The starting design is a 63-residue helical minibinder that rests its first two helices against a polyketide cyclase/dehydrase from Lentilactobacillus otakiensis.

Target sequence: MKNQIFINFIDVHANVQNVRKVIANPGELLKWVPEISSIDSDQSLFTVHRAKGALNHFETIQVENKGDKIIYRSTKGRLEYDLEFQIESGDSLTQVMETLFVDTEHTKIPIKLLAPIAKHAFSENLSNLGRIIESQTVK

Starting design: MLEELLAAFRNAEKEVDSVSLEIVRMYFEIFENVYRRYFRDDPEGRRLYLRLKRKLEEKLRRS

Binder helix 1 runs along target L113, P116, I117 and H120. Helix 2 covers hydrophobic target residues including L55, P110, L114 and I117, and makes polar contacts with H57, R78, H120 and E124. All structures and binding effects here are computed, not measured. Each variant is built on and compared with the reference, the best design so far.

What happens with I30W and V34I in helix 2, where I30 touches target L55, L114 and I117, and V34 touches target I117?

Prediction: The variant ranks far worse, with no reliable placement on the target. Both side chains grow, so they may overcrowd this hydrophobic patch.

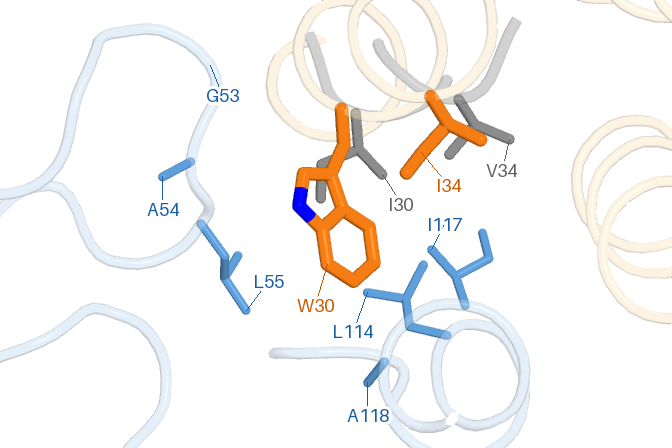
I30W and V34I near target L55, L114 and I117, with old side chains gray, new ones orange and target residues blue. Only one of the repeated predictions is pictured each time, with dashes for its possible hydrogen bonds; a bond that most other predictions lack is treated as absent in the text.

How do E4V and F31I fare, given that E4 grazes target P116 and F31 lies against target L113, L114 and I117?

Prediction: The pair is predicted to impair binding severely, and the binder's position becomes uncertain. A shorter, branched isoleucine may not replace the ring's broad surface.

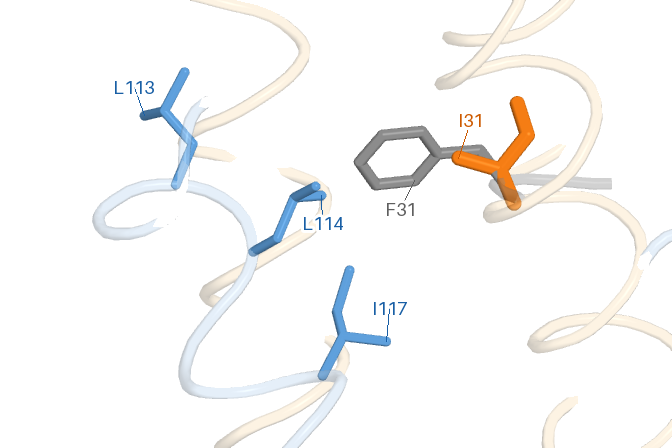
F31I beside target L113, L114 and I117.

What about E4D, L5I, E15N and Y27H? E4 skims target P116, L5 meets target P116, I117 and H120, and E15 and Y27 share target L113, with Y27 also reaching target P110.

Prediction: This is a much poorer predicted binder, lacking a well-defined pose. The smaller, polar histidine may suit the nonpolar patch badly, though its effect is not isolated.

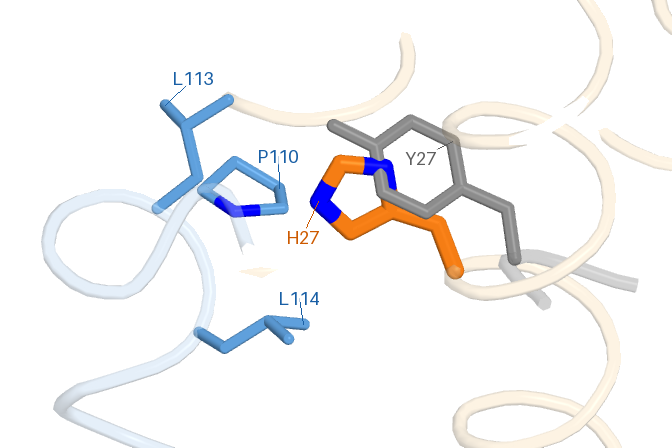
Y27H beside target P110, L113 and L114.

What if L5I, at that contact with target P116, I117 and H120, comes with R10Y in helix 1 and L48A in helix 3, neither a regular contact site?

Prediction: The variant ranks better and becomes the reference. I5 keeps the same partners, while Y10 and A48 stay off the target. Binder E4 settles onto target P116, and binder A8 and I30 leave target I117. These contacts do not clearly explain the gain.

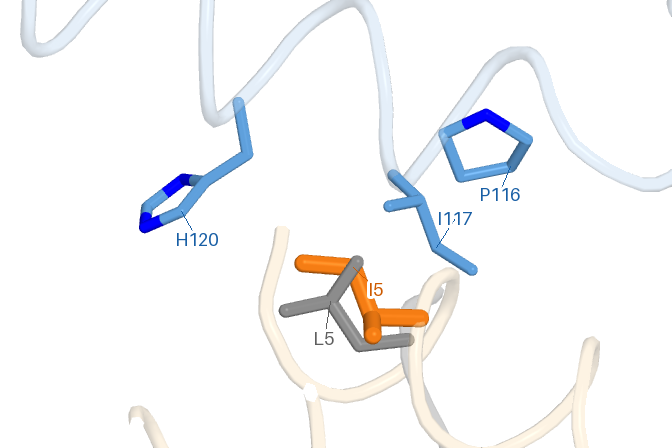
L5I beside target P116, I117 and H120.

How does helix 1 respond to L2F, E4P and A12Q, where the old residues respectively graze target H120, touch target P116 and touch target L113?

Prediction: The modelled interaction gets much weaker, and no dependable pose emerges. Proline lacks a backbone hydrogen-bond donor and might disturb the helix, or the two larger side chains might crowd the target.

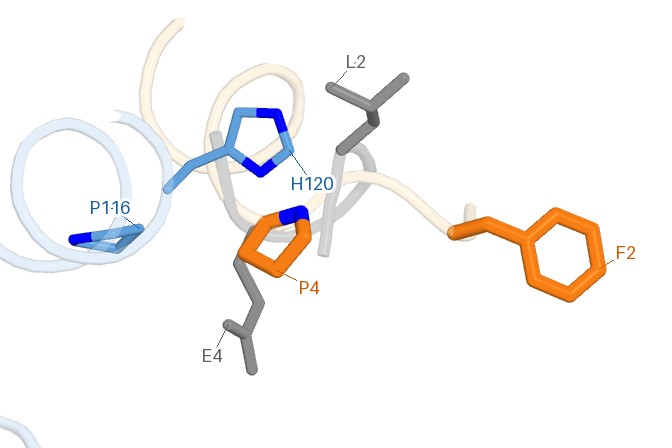
E4P and L2F near target P116 and H120, with the designs superimposed.

What follows from M26I and Y27F in helix 2? M26 spans target L55, R78, I109 and P110, while Y27 rests on target P110 and L113.

Prediction: The pair is predicted to improve binding and is carried forward. I26 retains only target R78, and F27 keeps both partners. Binder E15 and I23 gain target L113 and I109, respectively, while binder I5 and F31 lose target P116 and L113. Removing tyrosine's hydroxyl may suit this nonpolar site, but neither mutation can be credited alone.

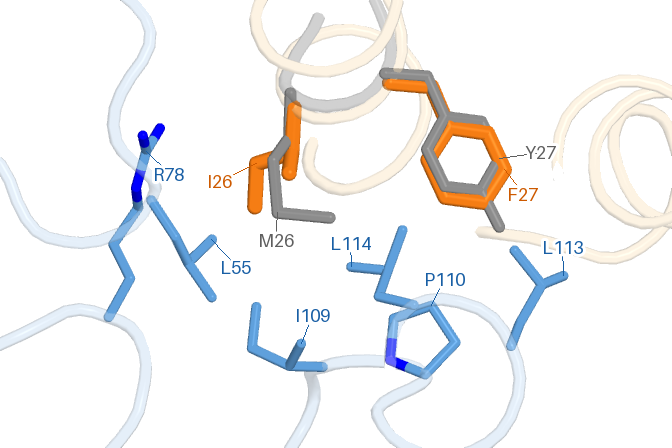
M26I and Y27F among target L55, R78, P110 and L113.

What do E29Q and R37Y do? E29 hydrogen-bonds to target H57 and forms a salt bridge with target R78, while R37 pairs with target E124.

Prediction: The variant ranks lower. Q29 instead bonds to the backbone of target G53, and Y37 hardly reaches target E124. Both salt bridges disappear, a plausible cause.

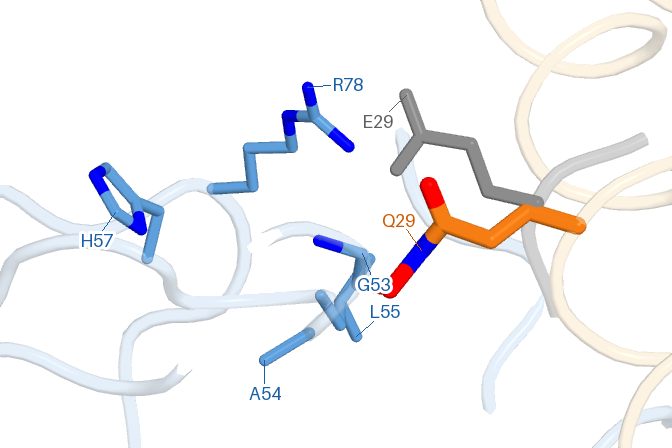
E29Q near target G53, H57 and R78.

How do M1D and F31L compare, when the terminal M1 touches target H120 and F31 covers target L114 and I117?

Prediction: They rank far lower. D1 only brushes target H120, and L31 makes no lasting contact. Binder F27 and I30 pick up target L114, apparently without making up for the lost packing.

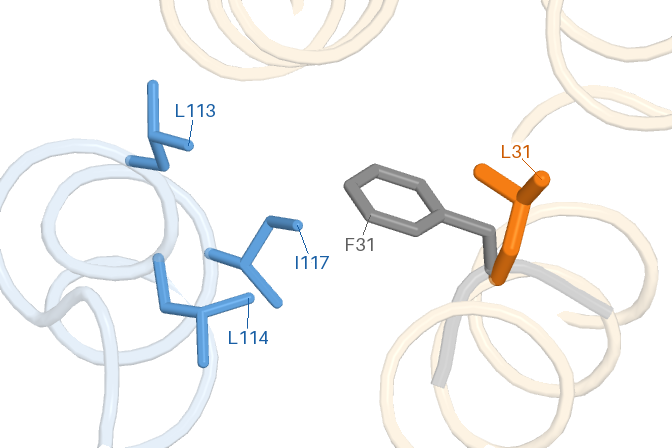
F31L near target L113, L114 and I117.

What about E4R, at a glancing contact with target P116, and R37Q, at the salt bridge to target E124?

Prediction: The ranking is about the same, so the reference stays. R4 and Q37 only graze those partners. The salt bridge therefore seems dispensable, which points to E29Q or the bulky Y37 as the earlier problem.

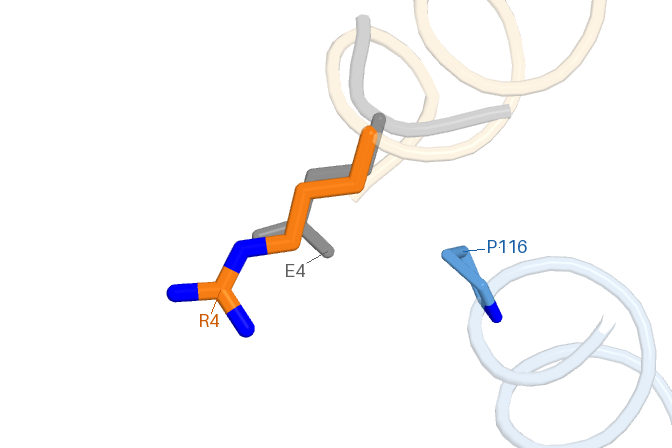
E4R beside target P116.

What happens with E22Y, I23E, I26Q and E29Q along helix 2? E22 brushes target K108, I23 meets target I109 and P110, I26 leans on target R78, and E29 bonds to target H57 and R78.

Prediction: The modelled interaction weakens sharply, leaving no trustworthy pose. Making two hydrophobic contacts polar while neutralizing E29 probably loosens the hold on the target's loops.

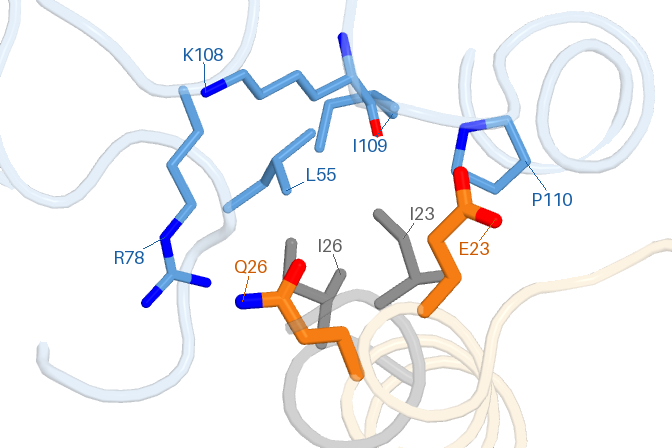
I23E and I26Q near target R78, I109 and P110.

How does the binder take M1W, E15I, E22Q and Y38R? M1 touches target H120, E15 touches target L113, E22 skims target K108, and Y38 lies against target H120 and E124, hydrogen-bonding to the latter.

Prediction: It ranks much worse and cannot be placed with confidence. Losing the tyrosine ring may contribute, but four simultaneous mutations obscure the cause.

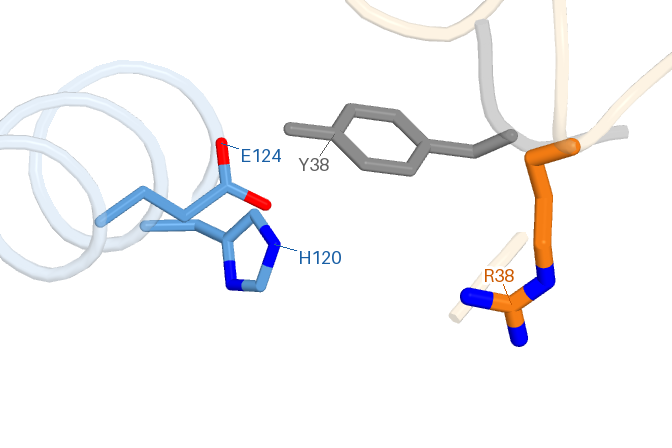
Y38R near target H120 and E124, with the designs superimposed.

What comes of A12F, E29Q and I30R, where A12 grazes target L113, E29 holds target H57 and R78, and I30 touches target L55?

Prediction: A far poorer predicted binder results, in a shifted pose. F12 meets target L113 and L114, Q29 loses its partners, and R30 touches target I117 and forms a salt bridge with target E35. A charge in the hydrophobic patch may drive the rearrangement, and new contacts need not mean a better fit.

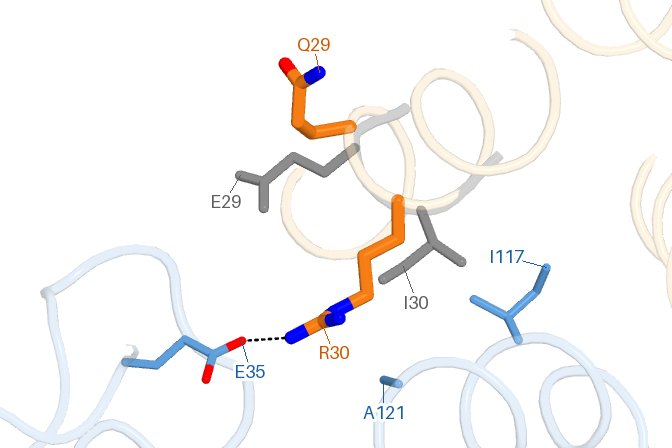
I30R and E29Q with target E35, I117 and A121, with the designs superimposed.

What about N11K, R25E, F28L and L50E, spread over all three helices? N11 lightly touches target L113, and the others have no consistent target contact.

Prediction: The modelled interaction gets stronger, and all four mutations enter the reference. K11 rests on target L113, plausibly through its hydrocarbon stem, as binder E15 leaves it. Binder I5 regains target P116, and binder E29 adds a hydrogen bond to the backbone of target G53. The other three mutations may help indirectly.

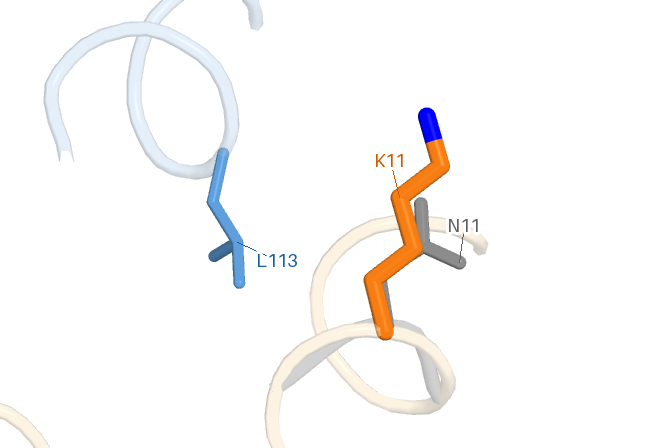
N11K beside target L113.

How do A8F, K11R and E29I fare? A8 skims target L113 and I117, K11 lies on target L113, and E29 links target G53, H57 and R78.

Prediction: They are predicted to impair binding greatly, with no clear bound arrangement. Isoleucine cannot make glutamate's polar bonds, and phenylalanine may be too large for position 8.

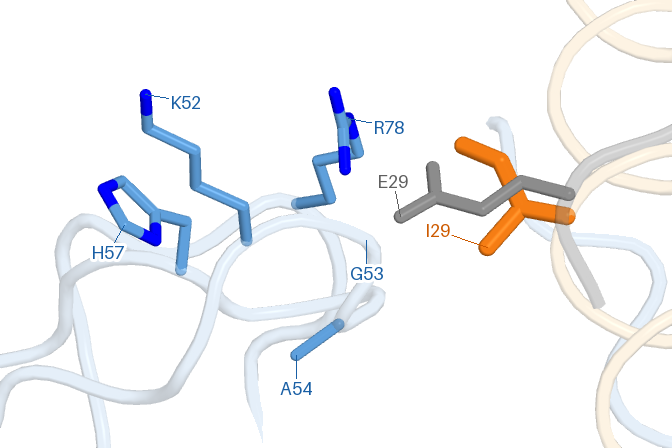
E29I near target G53, H57 and R78.

What follows from I5S, K11V, F27M and R37H? I5 contacts target P116, I117 and H120, K11 contacts target L113, F27 covers target P110 and L113, and R37 pairs with target E124.

Prediction: The variant ranks far lower. S5 scarcely reaches its partners, V11 and M27 touch only target L113, and H37 disengages. Since R37Q was tolerated, reduced packing at positions 5 and 27 is a likelier cause than the missing salt bridge.

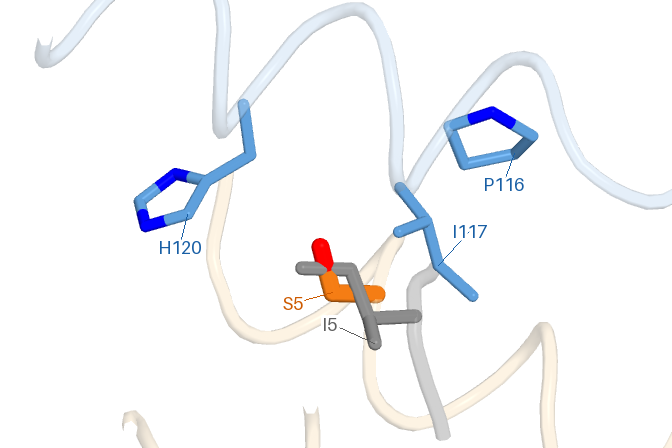
I5S near target P116, I117 and H120.

What do E15F, F31V, V34N and Y38R bring? E15 grazes target L113, F31 covers target L114 and I117, V34 touches target I117, and Y38 meets target H120 and E124.

Prediction: The modelled interaction is much weaker. F15 sits on target L113, and R38 bonds to target H120 and E124, but V31 loses contact and N34 only brushes target I117. The new contacts seem unable to offset a thinner hydrophobic center.

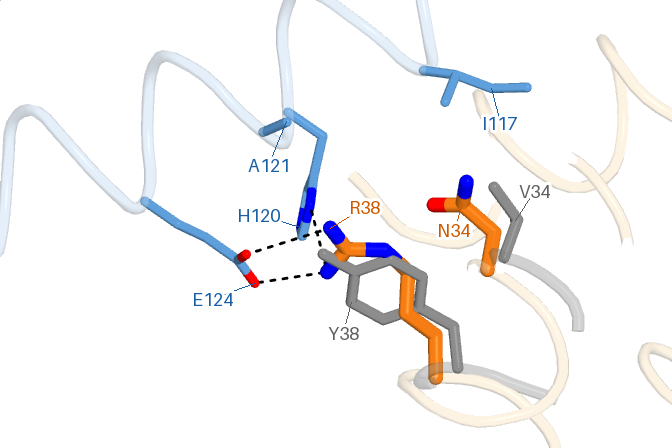
Y38R and V34N near target I117, H120 and E124.

The best design overall carries L5I, R10Y, N11K, R25E, M26I, Y27F, F28L, L48A and L50E. It ranks far better than the start and has a confidently predicted interface.

Final design: MLEEILAAFYKAEKEVDSVSLEIVEIFLEIFENVYRRYFRDDPEGRRAYERLKRKLEEKLRRS

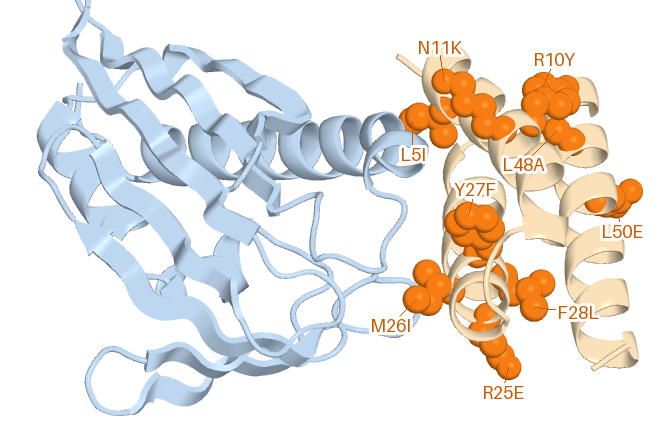
The final complex, with the target pale blue, the binder pale orange and side chains that differ from the start as orange spheres.

For this target, the predictions favor a hydrophobic center, with binder F27 on target P110 and L113, and binder F31 on target L114 and I117. Medium-sized aliphatic side chains surround it at binder positions 5, 23, 26, 30 and 34, and binder K11 also covers target L113. At the edges, they favor binder E29 facing target G53, H57 and R78, and binder Y38 against target H120 and E124. The charge at binder position 37 appears optional.

The predictions disfavor variants that shrink F31, neutralize E29, replace Y38 with arginine, put bulk or charge at position 30, or make the aliphatic contacts polar. Because every variant combines mutations, each of these preferences remains an inference.